User: The target is the ribosomal maturation protein DarP from Methylococcales: MDSEDYSEFDEHPRRPSKSSQKRDSEALQSVGEALIALPRERLTEFDLPPDLLEAVTVAQTLSTHRGAYKRQRKYIGKLLRDIDATPISEKLASLNQQSAEAIHAQHLIERWRDRLLAGDDHDINALMAEHPDADRQKLRQLVRDGRKERQEAAAPRAARLLFRYLRELQQQTQE

The starting design is a 72-residue minibinder: MSEEEKREKTIQRIKELAKEMMEYGDLSEVIEKAKQIAEESDDPVLYRMAKNGFGFLYIFILAAEEQEEEEQ

Here is the predicted structure of the unmutated complex.
């Protein structure tokens, strides 16, 4: 009957481990580093306490001085520990999720455009299956013109119009 | 030109590339060009932004918002 087995079944909260305290400290350090890495325009949207906003702004000007930057980062960490950083962390997570979703949506549209321009009527049929309300005649026109532009190394006017049309179709589906 | 002014010019160049992406749909190529520009700028903040996914992606989001405002 061993202390190891007992400790695994202990109903009391486990004593804080070094790994747990390190993870909490690393989370706050990550918040500070994420704030420093934001463009200034985005940073102003966070409603940061004035002293924290100023400290982050100073850190952005000190990136050329390793010692001063390290001290400023530690100061930001202290400021974060003295407040409830949860709203800041939640907003960072929300922005990161929105960014990932926007990038994924952009790549899907680009993949469709390239697939249509490199493919044949089978690929147009595949797009129509996902977007039954799409204008087949408009798609064929844009794809034909876009293929011609690529064969002739001409300015990609039709390919751009195709991209825009595909983006419109994607937006209608989201509704 | 101060370091801040050079940094802002480089950021504006990256934003203009991102706005072209809105018309052409070449996100991956624009991201790679923008990372190269930031890394070659000899600006430690831009270098850090290029290596940190949060900072770099947010520049593209800001550029997209500016383009939507300009097209209205």
């Amino acid at each position: 009957m061993d202390s190891e087995d007992y400790s695994e079944f202990d109903e009391h909260p486990r004593r804080p481990s070094k790994s747990s305290q390190k993870r909490d400290s690393e989370a706050l350090q990550s918040v500070g580093e994420a704030l420093i890495a934001l463009p200034r325009e985005r940073l102003t949207e966070f409603d940061l306490p004035p002293d924290l906003l100023e400290a982050v702004t100073v850190a952005q000007t000190l990136s050329t001085h390793r010692g001063a930057y390290k001290r400023q980062r530690k100061y930001i960490g202290k400021l974060l520990r003295d407040i409830d950083a949860t709203p800041i962390s939640e907003k960072l997570a929300s922005l990161n999720q929105q960014s990932a979703e926007a990038i994924h949506a952009q790549h899907l549209i680009e993949r469709w455009r390239d697939r249509l321009l490199a493919g044949d009527d089978h690929d147009i049929n595949a797009l129509m299956a996902e977007h039954p309300d799409a204008d087949r005649q408009k798609l064929r026109q844009l794809v034909r013109d876009g293929r011609k532009e690529r064969q002739e190394a001409a300015a990609p006017r039709a390919a751009r119009l195709l991209f825009r049309y595909l983006r419109e179709l994607q937006q209608q589906t989201q509704e | 030109m101060s370091e801040e002014e050079k940094r802002e010019k480089t950021i504006q160049r990256i934003k203009e590339l991102a706005k072209e992406m809105m018309e052409y749909g070449d996100l991956s190529e624009v991201i790679e060009k923008a990372k190269q520009i930031a890394e070659e700028s000899d600006d430690p903040v831009l270098y850090r932004m290029a290596k940190n996914g949060f900072g770099f992606l947010y520049i593209f989001i800001l550029a997209a918002e500016e383009q939507e405002e300009e097209e209205q």

Where do they meet?

Reply: The site is mostly helical. The binder's third and fourth helices cover a patch around target Leu38, Pro39, Arg42 and Leu95, while the end of its first helix and the residues just beyond reach target Gln106, Glu110, Arg113 and Arg167. All structures and effects here come from comparing computed models, and none is measured.

User: What does Tyr58Gln do?

Reply: Binder Tyr58, in helix 4, lies against target Leu38, Pro39, Arg42 and Leu95. Predicted binding is greatly improved, and this mutant becomes the reference, the design that new mutations are made on and compared with. Gln58 keeps most of the packing and adds hydrogen bonds to target Arg42, Ser99 and the Leu95 backbone, while binder Phe54 gains contact with target Leu38 and Leu95. The slimmer amide probably suits this partly polar patch better than a ring.

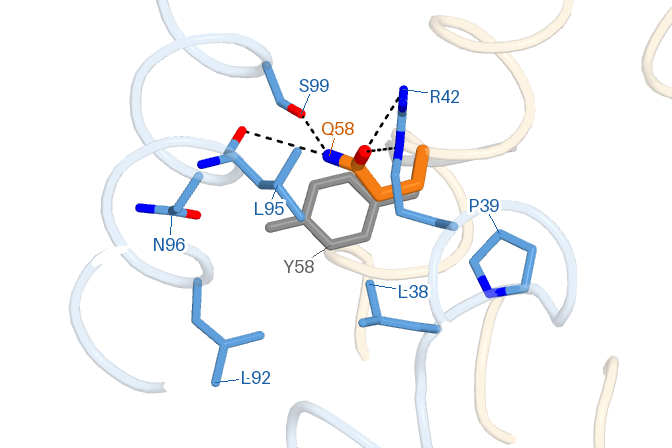
Tyr58Gln near target Leu38, Pro39, Arg42, Leu95 and Ser99, with the old side chain gray, the new one orange and target residues blue. The close-ups each come from a single predicted structure, whose polar contacts are dashed; the text counts only contacts that most of the models share.

User: And Glu23Asp + Ile59Lys + Glu65Asp?

Reply: Binder Glu23, in helix 1, forms a salt bridge with target Arg164. In helix 4, Ile59 touches target Pro39 and Glu65 pairs with target Arg42. The combination is predicted to diminish binding sharply, so the reference stays. The model cannot place this mutant reliably, which leaves no contacts to interpret, and this result alone cannot single out a mutation.

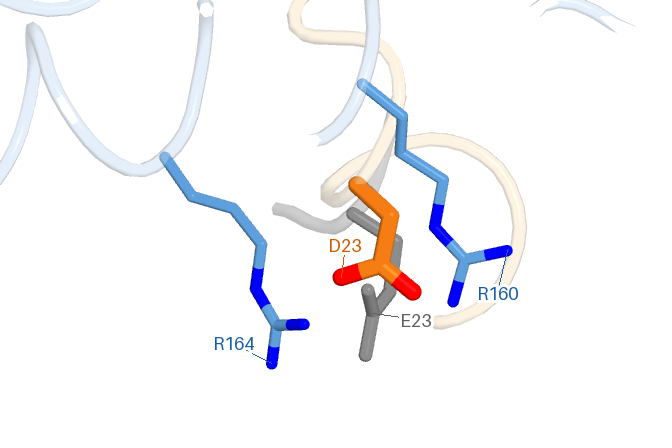
Glu23Asp near target Arg160 and Arg164, with the mutant laid onto the earlier design's pose.

User: What about Ile61Gln?

Reply: Binder Ile61, in helix 4, only grazes target Arg42, Ser99 and Ala102. Predicted binding is improved, and Gln61 joins the reference. Its contacts are still light, now including target Gln98. A polar side chain may be more comfortable than a poorly buried hydrophobic one among these mostly polar neighbors.

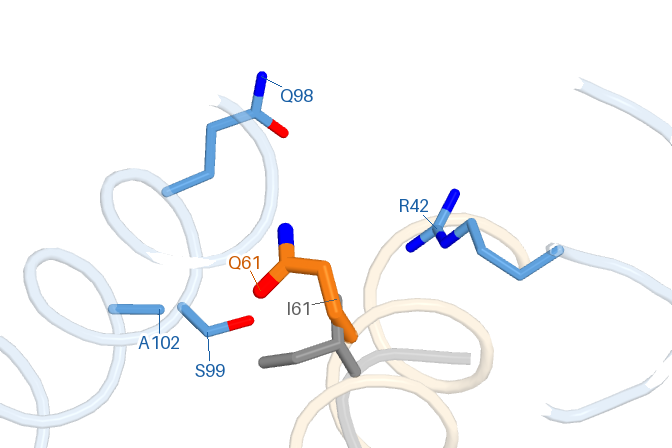
Ile61Gln beside target Arg42, Gln98, Ser99 and Ala102.

User: What does Glu23Asp do alone?

Reply: Binder Glu23 pairs with target Arg164. Shortening it leaves predicted binding essentially unchanged, and the reference keeps glutamate. Asp23 bridges to both target Arg164 and Arg167, but exposed salt bridges compete with water, which may be why the extra one adds little.

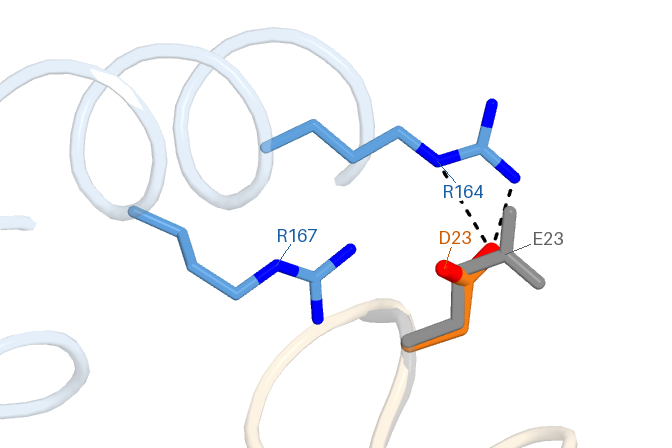
Glu23Asp beside target Arg164 and Arg167.

User: How does Gln58Ile fare?

Reply: Binder Gln58 rests on target Leu38, Pro39 and Leu95 and hydrogen-bonds to target Arg42 and Ser99. Isoleucine is predicted to diminish binding, so glutamine stays. Ile58 retains the packing, but its side chain cannot hydrogen-bond, and new bonds from binder Gln61 to target Arg42 and Gln98 apparently do not compensate. With tyrosine also less favored, this position seems to prefer a flexible amide.

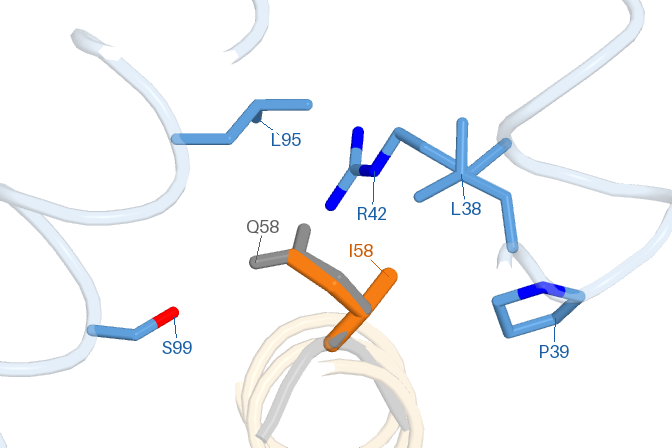
Gln58Ile among target Leu38, Pro39, Arg42, Leu95 and Ser99.

User: What about Glu23Asp + Arg48Leu + Leu57Asn?

Reply: Binder Glu23 pairs with target Arg164. Arg48, in helix 3, contacts target Ile36 and Tyr69 and hydrogen-bonds to the target backbone at Ala59 and Leu62. Binder Leu57, in helix 4, touches target Ser99 and Ile103. Together the mutations are predicted to boost binding, and all three enter the reference.

Asp23 reaches target Arg164 and Arg167, Leu48 keeps only target Ile36, and Asn57 has the same partners as the leucine it replaces. Binder Arg7 gains a hydrogen bond to the backbone of target Gln60, and binder Met49 adds target Ala37 and Leu38, though Gln58 loses its bond to target Ser99. Helix 3 may settle more snugly, but no single mutation can be credited.

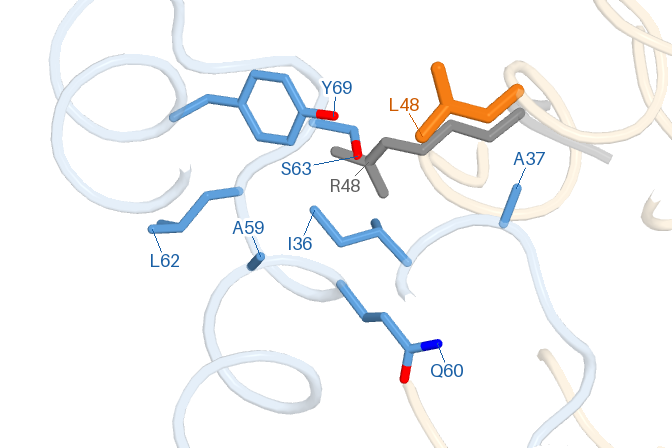
Arg48Leu near target Ile36, Ala59, Leu62 and Tyr69.

User: And Ile31Leu?

Reply: Binder Ile31, in helix 2, has no lasting contact with the target. Predicted binding stays about level, and the mutation is not kept. Leu31 makes no steady contact either, so the interface probably feels little of this conservative swap.

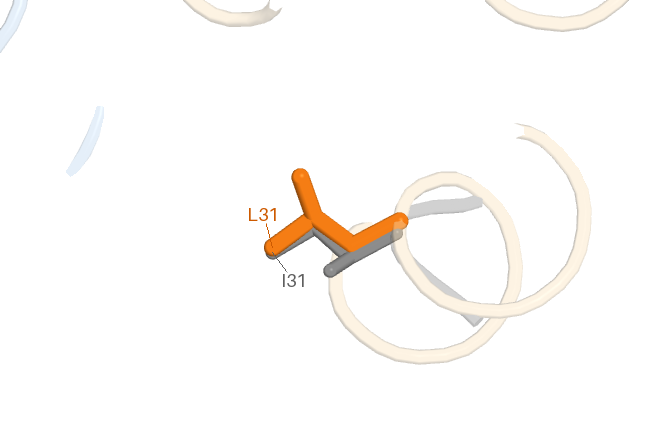
Ile31Leu, with no target residue close enough to be drawn.

User: What happens with Lys15Arg?

Reply: Binder Lys15, in helix 1, forms a salt bridge with target Glu41. Predicted binding is reduced, so lysine remains. Arg15 makes the same bridge, and binder Glu66 even loses its close approach to the like-charged target Glu41. The contacts do not explain the drop.

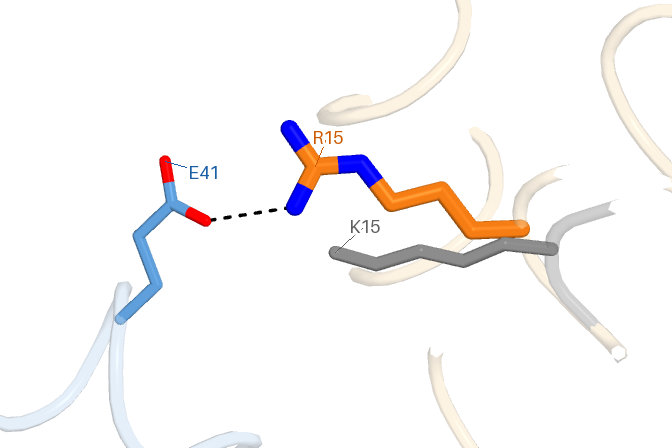
Lys15Arg beside target Glu41.

User: How about Met22Leu + Tyr24Phe + Leu62Met?

Reply: In binder helix 1, the Met22 backbone hydrogen-bonds to target Gln106 and Arg167, while Tyr24 lies on target Arg160 and bonds through its backbone to target Arg113. Binder Leu62, in helix 4, covers target Pro39, Glu41 and Arg42. This set is predicted to diminish binding and is dropped. Phe24 and Met62 preserve their contacts, but Leu22 loses the hydrogen bonds and merely brushes target Gln106 and Phe163. That loss is a plausible cause, although the effects cannot be separated.

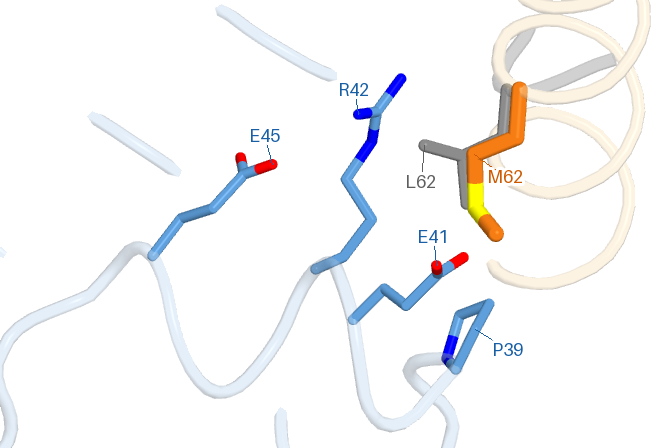
Leu62Met near target Pro39, Glu41, Arg42 and Glu45.

User: What does Ser28Asp do?

Reply: Binder Ser28, in helix 2, has no steady partner on the target. There is no appreciable change in predicted binding, so serine stays. Asp28 gains a hydrogen bond to target His107, perhaps too peripheral to matter.

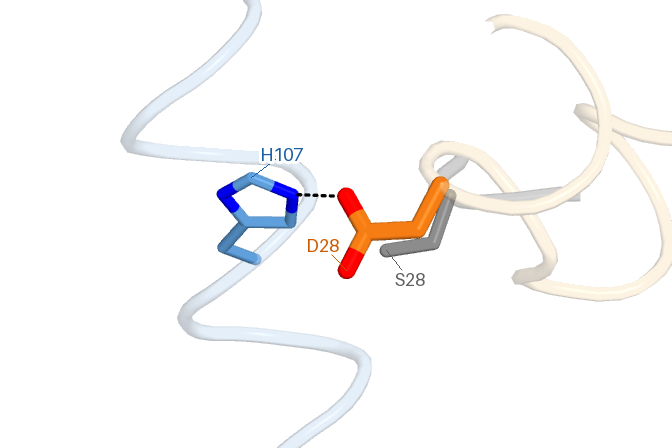
Ser28Asp beside target His107.

User: And Gln61Tyr?

Reply: Binder Gln61 now rests against target Gln98 and Ser99 and hydrogen-bonds to the latter's backbone. With tyrosine, predicted binding is reduced, and the reference stands. The ring adds target Ala102 but loses that bond. Binder Gln58 regains its bond to target Ser99 yet loses packing against target Arg42 and Leu95, and binder Asn57 loses target Ser99. The bulk probably unsettles its neighbors.

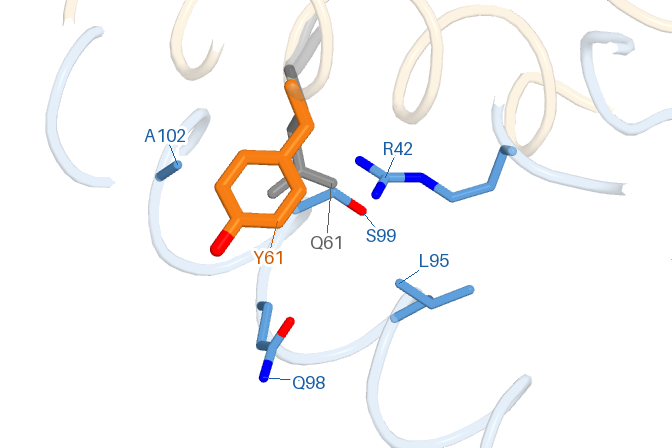
Gln61Tyr near target Arg42, Leu95, Gln98, Ser99 and Ala102.

User: What about Met49Leu?

Reply: Binder Met49, in helix 3, stretches across target Ala37, Leu38 and Pro39. Predicted binding is greatly reduced, so methionine is retained. Leu49 reaches only target Ala37, and binder Gln58 loses contact with target Leu38 and Leu95. Though similarly hydrophobic, the shorter, branched leucine likely cannot follow this surface.

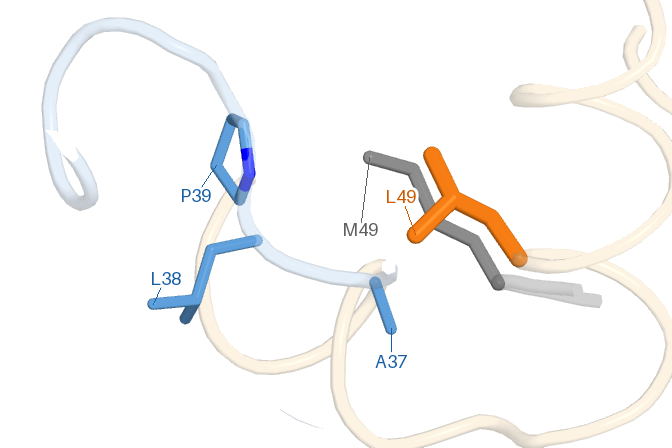
Met49Leu beside target Ala37, Leu38 and Pro39.

User: How does Ile59Phe fare?

Reply: Binder Ile59 sits against target Pro39. Phenylalanine is predicted to diminish binding markedly and is not carried forward. It still touches that proline, but binder Met49 loses target Leu38 and binder Asp23 loses its bridge to target Arg167, even as binder Gln58 and Gln61 gain hydrogen bonds to target Ser99. Such scattered changes suggest that the larger ring shifts how the binder sits.

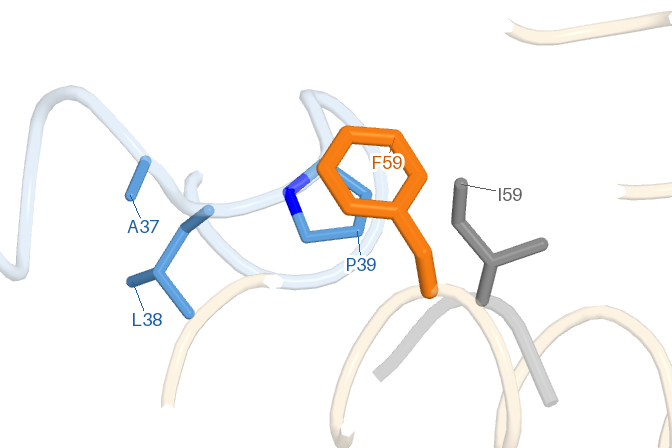
Ile59Phe beside target Ala37, Leu38 and Pro39.

User: What happens with Glu66Lys?

Reply: Binder Glu66, in helix 4, lies close to target Glu41, another negative charge. Reversing the charge brings a large reduction in predicted binding, so glutamate stays. Lys66 finds no steady target partner, although binder Met21 gains a backbone hydrogen bond to target Gln106 and binder Asp26 a salt bridge with target Arg113. These contacts leave the loss unexplained, a reminder that removing an apparent repulsion need not help.

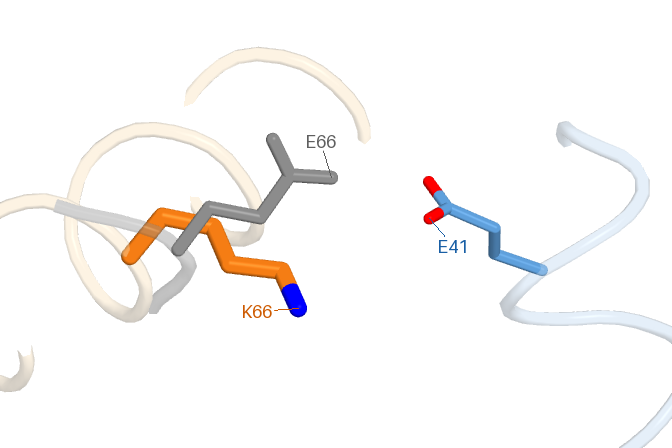
Glu66Lys near target Glu41.

User: And Glu65Asp alone?

Reply: Binder Glu65 forms a salt bridge with target Arg42. Predicted binding is practically unchanged, and the reference keeps glutamate. Asp65 only skims that arginine, and binder Gln58 stops packing against it, so the bridge seems dispensable. Since Glu23Asp is also neutral alone, Ile59Lys is the likeliest source of the loss when the three are combined, though it is not isolated and the backgrounds differ.

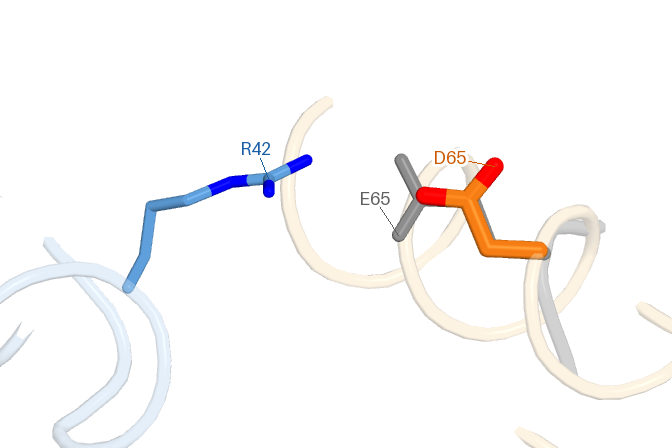
Glu65Asp beside target Arg42.

User: Which design comes out best overall?

Reply: The one carrying Glu23Asp + Arg48Leu + Leu57Asn + Tyr58Gln + Ile61Gln. Its predicted binding is greatly improved over the start, and its interface is modelled with confidence.

Its sequence is: MSEEEKREKTIQRIKELAKEMMDYGDLSEVIEKAKQIAEESDDPVLYLMAKNGFGFNQIFQLAAEEQEEEEQ

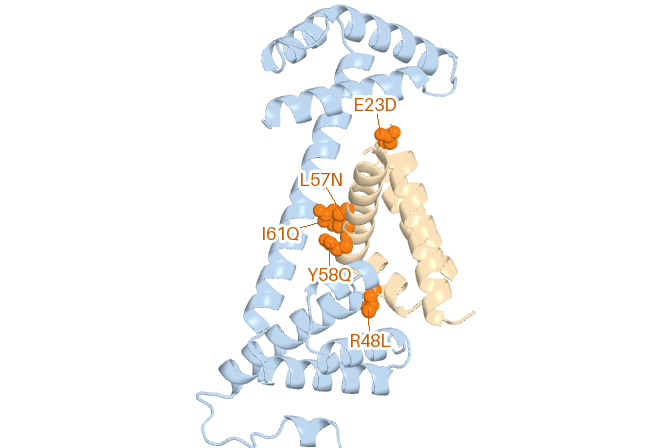
The final complex, with the target pale blue, the binder pale orange and side chains that differ from the start as orange spheres.

User: What does this target want from a binder?

Reply: The predictions favor closely fitted hydrophobic side chains around target Ala37, Leu38 and Pro39: a long, flexible methionine at binder position 49 and a compact isoleucine at 59. Toward target Arg42, Leu95 and Ser99, they favor glutamines at binder positions 58 and 61, which both pack and hydrogen-bond. Binder Asp23, Leu48 and Asn57 are favored as a set, and lysine over arginine at 15.

The modelled interface also rests on packing by binder Leu27 and Phe54, neither of which is varied, and on backbone hydrogen bonds from binder positions 22 and 24 to 27 to target Gln106, Glu110, Arg113 and Arg167.

In the binder, the predictions argue against aromatic rings at 58, 59 and 61, isoleucine at 58 or 61, leucine at 49, and lysine at 66 and probably 59. An extra polar contact at 23 or 28 brings little predicted gain on its own.